A nanobody against the ribonuclease VapC, swap by swap

The starting design is a nanobody that rests its third binding loop, CDR3, against helices of the ribonuclease VapC from Actinomycetota, with support from CDR1 and the framework. All structures and changes in binding described here are predicted by computer, not measured.

The target sequence: MRRVFVDTGAFVAMRNRAEIEHLAARRTMGALIEAGVGLFTSNYVVAETYTALLVRAGRGEAVAWGTAFRAGRALELVRVDERVEDEAWSIIVAHQDKAWSYVDATSFALMEREGTDEAFAFDRDFTQRGLRVHPRASS

The starting nanobody: EVQLVESGGGLVQAGGSLRLSCAASGSISNINVMGWYRQAPGKQRVVVASITSGGSTLYSNSVKGRFTISRDNAKNTVYLQMNSLKPEDTAVYYCWLAINPFFDYWGQGTQVTVSS

Here is the predicted structure of the unmutated complex.
């Protein structure tokens, strides 16, 4: 089964109607569901998503998102362990010409460990990493 | 299309009780969590209580021991029993539900006013 990593920007775009990418995010999620892909994310993305929603959409939306996430089983949570953290740091050091966040580096390391190269994301870092990003750019 | 229909709000004296209900209808299956949020004038919307399909509950500290959330999974309906009401409970109460962390739905809100 295809597995698609879900990045912070995807969660925020799906939940905050004021986001420019809101409609694109909803269409992308619909397509991924129809394709029957497995969705997963990391505990680092969860932490970042809660903070982003708190700042951009308010406490009510952040808590609602977190409550839905913690109650559901539609999305697999893969935890970043020390080995993933070590691999993420190696990625940061090896790519001195990039401004990748620590969270993005852990996402890249985790995706390598999980054997997938597909992400649902709006951050250009995922494209820069050479990953297959949903939604795809126009051909 | 999902529709949430709230009922049970109103005016009540401090110390009194109200029971809110919210029925979900439309193209919906497997509601993972339902809940109630409230918004007082000039404040952010905050969680009051939530309940999962398996019956696990969560309450804000300000309502623990006074409010009870329950749900009827067959009817896709969530209830909030509000006892020992205080003027601080005055707010618009919103029904909320989620299938997953991507899709959630909000009701239109029902006013609860607690007078001294």
């Amino acid at each position: 089964m295809r597995r698609v990593f879900v990045d912070t920007g995807a969660f925020v775009a799906m939940r905050n109607r004021a986001e420019i990418e809101h409609l694109a995010a909803r269409r992308t999620m619909g397509a991924l569901i129809e394709a029957g892909v497995g969705l997963f994310t990391s505990n680092y993305v969860v932490a970042e998503t809660y903070t982003a929603l708190l700042v951009r959409a308010g406490r009510g939306e952040a808590v609602a998102w977190g409550t839905a996430f913690r109650a559901g089983r539609a999305l697999e949570l893969v935890r970043v362990d020390e080995r993933v953290e070590d691999e993420a740091w190696s990625i940061i050091v090896a790519h001195q010409d990039k401004a990748w966040s620590y969270v993005d580096a852990t996402s890249f390391a985790l995706m390598e460990r999980e054997g997938t190269d597909e992400a649902f994301a709006f951050d250009r870092d995922f494209t820069q990493r050479g990953l297959r990003v949903h939604p795809r750019a126009s051909s | 299309e999902v529709q949430l229909v709230e009922s049970g709000g109103g005016l009540v004296q401090a110390g009194g009780s109200l029971r809110l209900s919210c029925a979900a209808s439309g193209s919906i299956s497997n509601i993972n969590v339902m809940g109630w949020y409230r918004q007082a004038p000039g404040k952010q919307r905050v969680v009051v209580a939530s309940i999962t399909s398996g019956g696990s509950t969560l309450y804000s500290n300000s309502v623990k021991g006074r409010f009870t959330i329950s749900r009827d999974n067959a009817k896709n309906t969530v209830y909030l029993q509000m006892n020992s009401l205080k003027p601080e409970d005055t707010a618009v109460y919103y029904c909320w539900l989620a299938i997953n962390p991507f899709f959630d739905y909000w009701g239109q809100g029902t006013q609860v006013t607690v007078s001294s």

Residues are numbered sequentially along each chain, not by an antibody scheme. In the binder's CDR3, Phe102 and Phe103 meet a hydrophobic patch around the target's Met14 and Met29, while Pro101 and Asp104 engage the target's Arg15. The binder's Asn32, Val33 and Trp96 line an alanine-rich stretch of the target from Ala64 to Ala71. Each trial is compared with the reference, the best design so far.

If the CDR3 swaps Trp96Arg and Phe102Tyr are made together, binding is likely to be far poorer. The nanobody can no longer be placed reliably on the target. Trp96 covers the target's Ala64, Thr67 and Ala68, and Phe102 sits among its Val6, Phe11, Met14, Met29, Leu39 and Leu75. A charge or a hydroxyl could be costly in such nonpolar surroundings, but their effects cannot be separated.

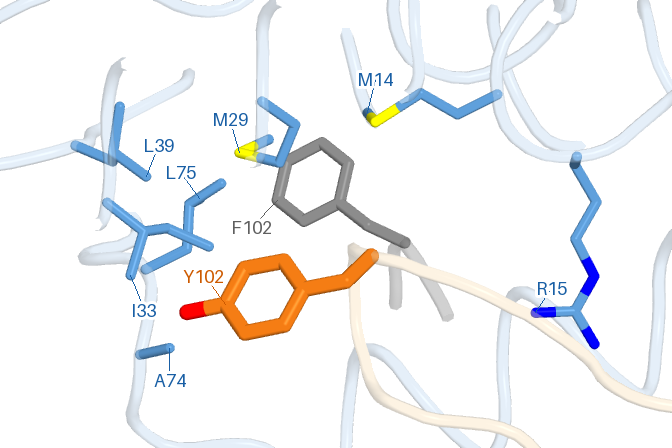
Phe102Tyr near the target's Met14, Met29, Leu39 and Leu75, with the old side chain gray, the new one orange and target residues blue. The close-ups each come from a single predicted structure, whose polar contacts are dashed; some don't hold up in repeat predictions, and the text doesn't count them.

The predicted effect of Ser50Thr in CDR2 with Phe103Leu in CDR3 is detrimental. Thr50 makes fuller contact with the target's Thr67, but Leu103 loses the ring's hold on the target's Met14, Met29 and Ile33, perhaps for lack of reach. Framework hydrogen bonds to the backbone of the target's Arg59 and Gly60 also disappear.

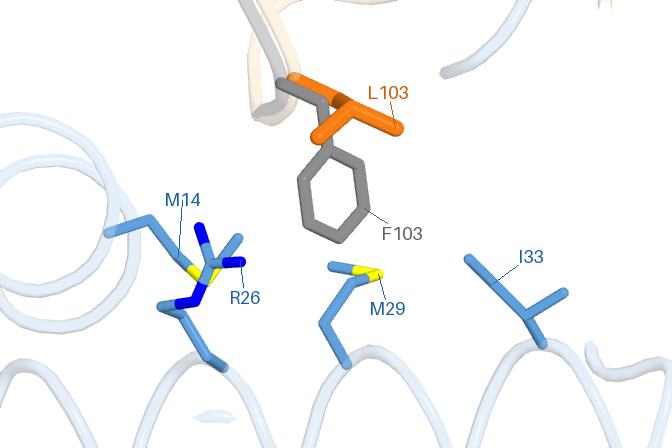
Phe103Leu beside the target's Met14, Arg26, Met29 and Ile33.

The variant combining Trp96Phe and Asp104Val shows a large loss in computed affinity. No dependable binding arrangement emerges. Phenylalanine offers the target's Ala64, Thr67 and Ala68 a smaller ring, and valine cannot reproduce the aspartate's salt bridge to the target's Arg15. Either change may contribute.

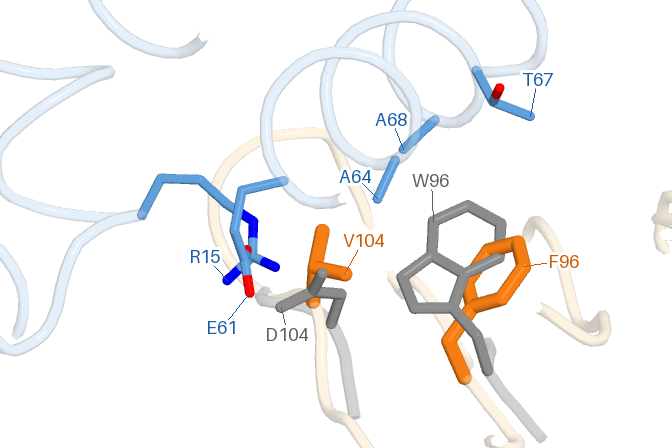
Asp104Val and Trp96Phe with the target's Arg15, Glu61, Ala64, Thr67 and Ala68.

Next comes Ser50Ala, and modelled binding worsens. Both side chains only graze the target's Thr67, so the local contact does not explain it. Losses appear elsewhere, including the hydrogen bonds from the binder's Gln44 to the target's Arg59 and from its Pro101 to the target's Trp65.

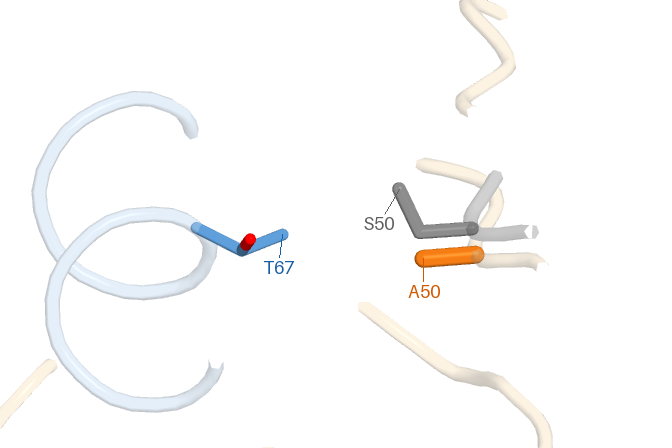
Ser50Ala next to the target's Thr67.

Put simply, Asn32Asp in CDR1 with Asn100Ser in CDR3 is predicted to make the binder stick more tightly. Asp32 touches the target's Ala71 and Gly72 as asparagine does, and position 100 remains a glancing contact. The binder's Pro101 even loses some packing, so the contacts give no clear reason for the gain. Both swaps enter the reference.

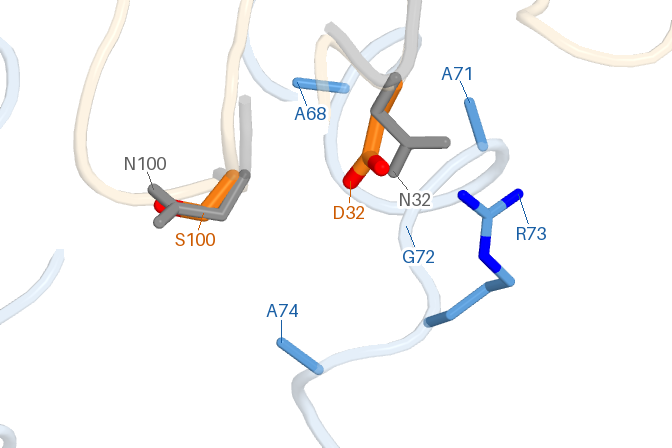
Asn32Asp and Asn100Ser near the target's Ala68, Ala71, Gly72 and Ala74.

If Asp104Glu is made, binding is likely to be poorer. Glutamate keeps the salt bridge to the target's Arg15 and stays near its like-charged Glu61. However, the binder's Pro101 loses its hydrogen bond to the target's Trp65, and Phe102 slips off the target's Leu39. The longer side chain may nudge the loop out of place.

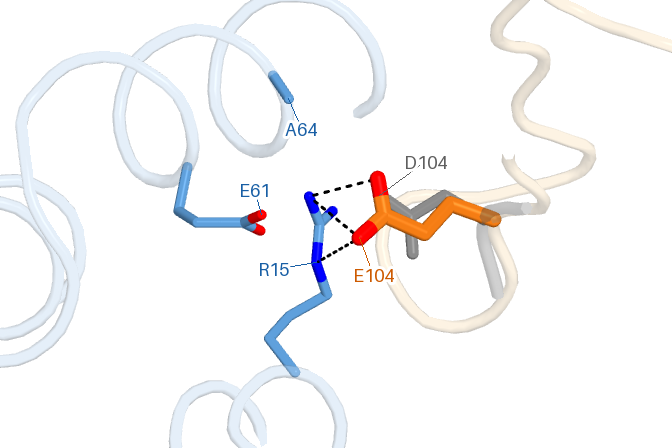
Asp104Glu with the target's Arg15, Glu61 and Ala64.

The computed effect of Asp32Ile is favorable. Isoleucine keeps the contacts with the target's Ala71 and Gly72 and adds Ala68, although the binder's Ala98 gives up its packing there. A branched hydrocarbon plausibly suits this nonpolar surface better than a carboxylate, which prefers water. Ile32 joins the reference.

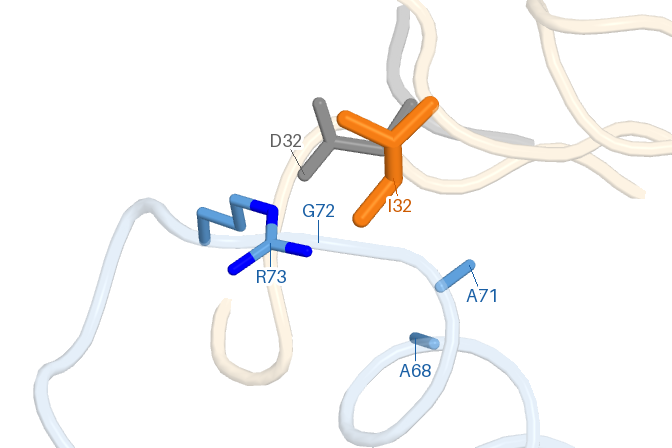
Asp32Ile against the target's Ala68, Ala71 and Gly72.

Pairing Ile32Leu with Ser100Asn gives a large loss in predicted affinity. Leucine reaches the target's Ala71 and Gly72 but misses Ala68, while Asn100 merely brushes the target. Side-chain shape may matter at position 32, though these modest contact changes hardly explain so big a drop, and the swaps share responsibility in unknown proportion.

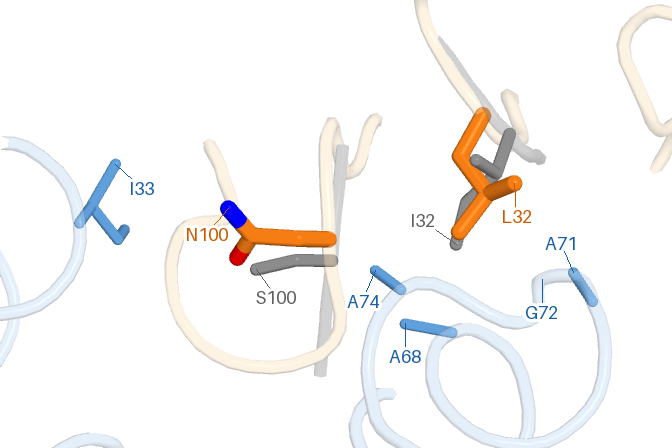
Ile32Leu and Ser100Asn near the target's Ile33, Ala68, Ala71 and Ala74.

Next is Thr57Ile in CDR2, and modelled binding holds. Neither side chain makes lasting contact with the target, which fits the neutral result. The reference keeps its threonine.

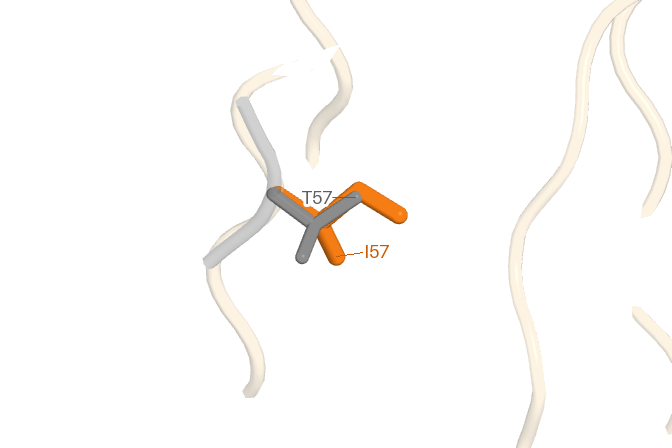
Thr57Ile, with no target residue close enough to be drawn.

In short, Ser56Arg in CDR2 is expected to leave the binder sticking about as before. Serine stays clear of the target, and the longer arginine only skims its Arg70 and Ala71. A new hydrogen bond from the binder's Trp106 to the target's Glu61 brings no evident benefit, and the swap is not kept.

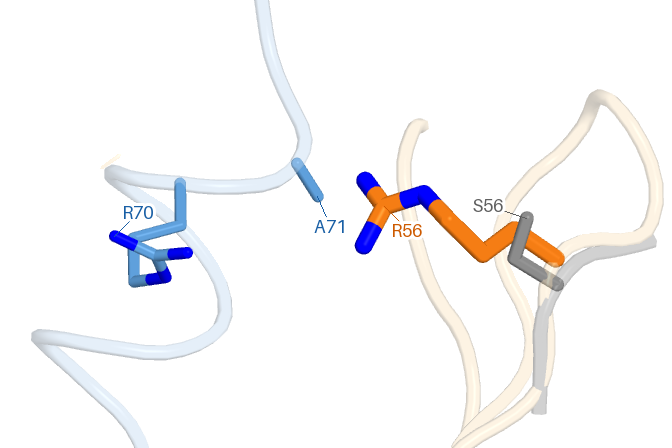
Ser56Arg near the target's Arg70 and Ala71.

If Ser100Ala and Asp104Thr are made together, binding is likely to be far poorer. Ala100 falls out of contact, and uncharged Thr104 cannot form the salt bridge to the target's Arg15. The binder's Pro101 also loses its hydrogen bond to that arginine and moves from the target's Phe69 toward Met29 and Ile33. This suggests a loop that has lost its anchor.

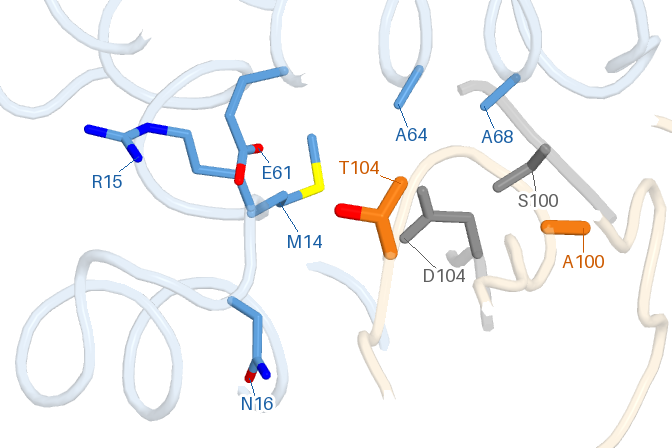
Asp104Thr and Ser100Ala with the target's Arg15, Asn16, Glu61 and Ala68.

The predicted effect of Gly54Ala, Trp96Glu and Pro101Ala together is strongly detrimental. The complex has no trustworthy arrangement from which to read new contacts. In the reference, Gly54 in CDR2 lies away from the target, Trp96 covers the target's Ala64, Thr67 and Ala68, and Pro101 meets its Arg15, Trp65 and Phe69. This trial alone cannot assign the blame.

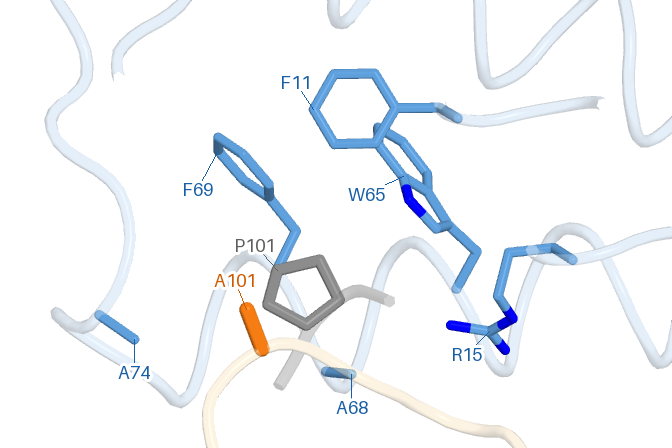
Pro101Ala, laid onto the earlier design's pose, near the target's Phe11, Arg15, Trp65 and Phe69.

The variant with Ile32Asn, Gly54Ala and Ser56Arg shows a loss in computed affinity. Asn32 no longer reaches the target's Ala68 and only grazes Ala71, Gly72 and Arg73, while positions 54 and 56 stay off the target. The lost isoleucine packing is a plausible cause, but alanine could also strain CDR2 where glycine's flexibility is needed.

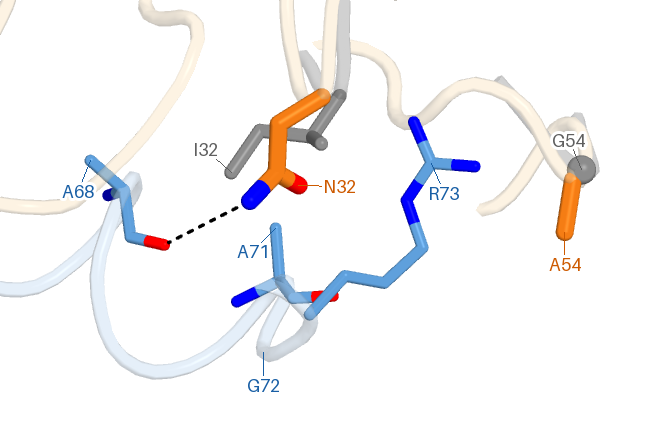
Ile32Asn and Gly54Ala, with the target's Ala68, Ala71, Gly72 and Arg73.

Next come Thr57Ile, Trp96Glu and Pro101Ala together, and modelled binding improves. Ile57 stays off the target, and Glu96 retains only the contact with the target's Ala64. Ala101 preserves proline's backbone hydrogen bonds to the target's Arg15 and Trp65 and its contact with Phe69. The binder's Arg45 gains a salt bridge to the target's Glu61, its Thr52 meets the target's Ala71, and its Asp104 is no longer close to Glu61.

Better charge pairing may explain the gain, but no single swap can claim it. The same swaps at 96 and 101 fare very badly alongside Gly54Ala, so their value seems to depend on context. All three swaps enter the reference.

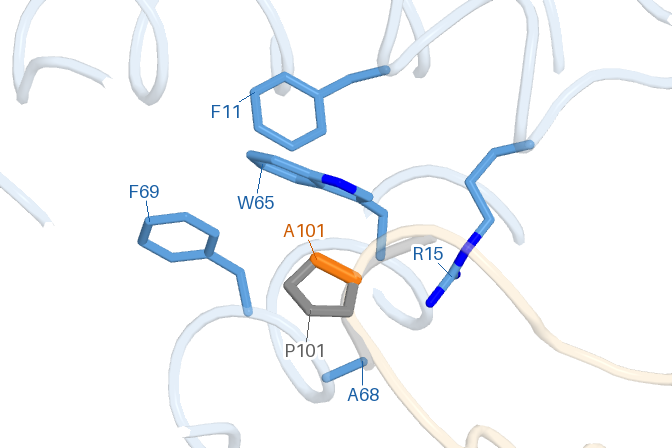
Pro101Ala beside the target's Phe11, Arg15, Trp65 and Phe69.

Put simply, Ala98Gln with Phe102Trp is predicted to make the binder stick far less tightly. Its position on the target becomes uncertain. Ala98 lies just within reach of the target's Arg15 and Ala68, and Phe102 occupies the hydrophobic pocket. Both replacements are larger, so crowding is a possible cause.

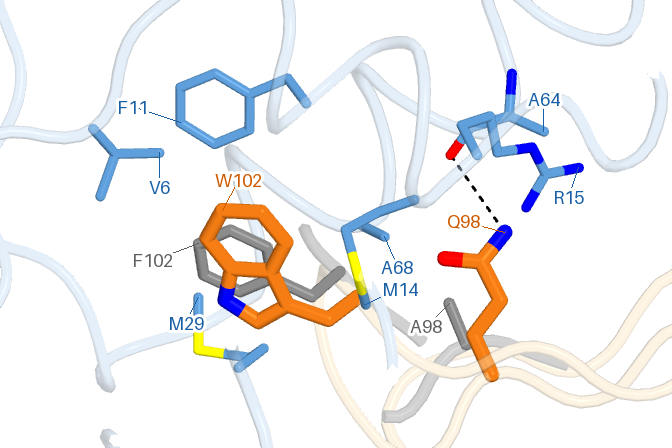
Phe102Trp and Ala98Gln among the target's Val6, Phe11, Met14, Arg15, Met29 and Ala68.

If Thr52Ser, Phe103Pro and Asp104Tyr are made together, binding is likely to be far poorer. No convincing complex forms. The swaps trim the side chain touching the target's Ala71, remove the ring lying against its Met14, Arg26, Met29 and Ile33, and take away the charge paired with its Arg15. Proline may also distort CDR3.

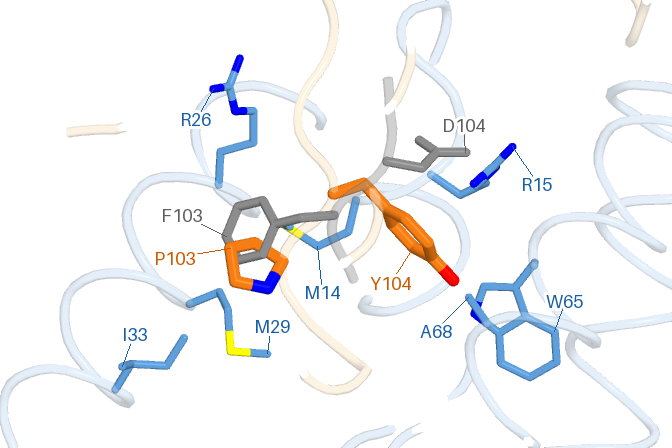
Phe103Pro and Asp104Tyr near the target's Met14, Arg15, Arg26, Met29 and Ile33.

The computed effect of Ile32Phe with Phe102Val is strongly detrimental. Again the binder finds no reliable position. Valine is probably too small for the pocket that Phe102 fills, while a ring at position 32 may fit the target's Ala68 and Ala71 less well than isoleucine.

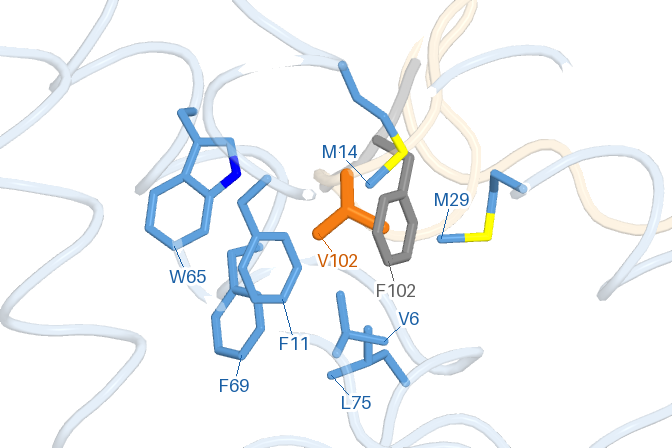
Phe102Val among the target's Val6, Phe11, Met14, Met29 and Leu75.

The best design overall carries Asn32Ile, Thr57Ile, Trp96Glu, Asn100Ser and Pro101Ala. It is predicted to bind far better than the start, with a confidently modelled interface.

Its sequence: EVQLVESGGGLVQAGGSLRLSCAASGSISNIIVMGWYRQAPGKQRVVVASITSGGSILYSNSVKGRFTISRDNAKNTVYLQMNSLKPEDTAVYYCELAISAFFDYWGQGTQVTVSS

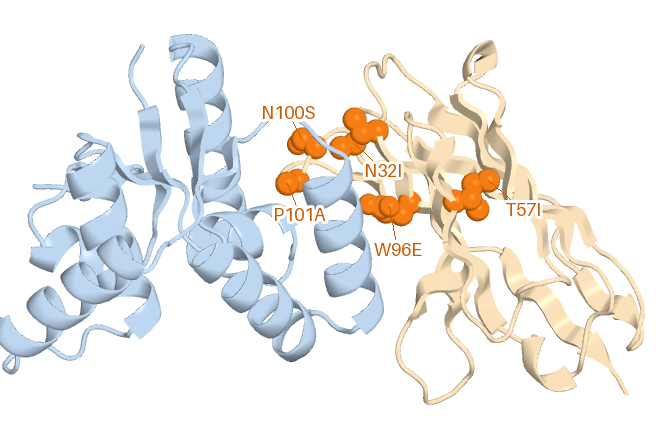
The whole final complex, with the target pale blue, the binder pale orange and side chains that differ from the start as orange spheres.

Against this target, the predictions favor phenylalanine at binder positions 102 and 103, filling the hydrophobic patch around the target's Met14 and Met29. They favor aspartate at 104, paired with the target's Arg15, where even glutamate does worse. Every variant altering one of these positions loses ground, although the phenylalanines are only tested alongside other swaps.

Around that core, the predictions favor isoleucine at binder position 32 against the target's Ala68 and Ala71, and a backbone at 101 that can hydrogen-bond to the target's Arg15 and Trp65. The framework's Gln44 and Arg45 hold the target's Arg59 to Glu61. Ser100, Glu96 and Ala101 are supported only in combinations, and the swaps tried singly at 56 and 57 make little difference. The changes to avoid are resizing the two phenylalanines, removing or lengthening the acid at 104 and, more tentatively, replacing Ser50 or Gly54.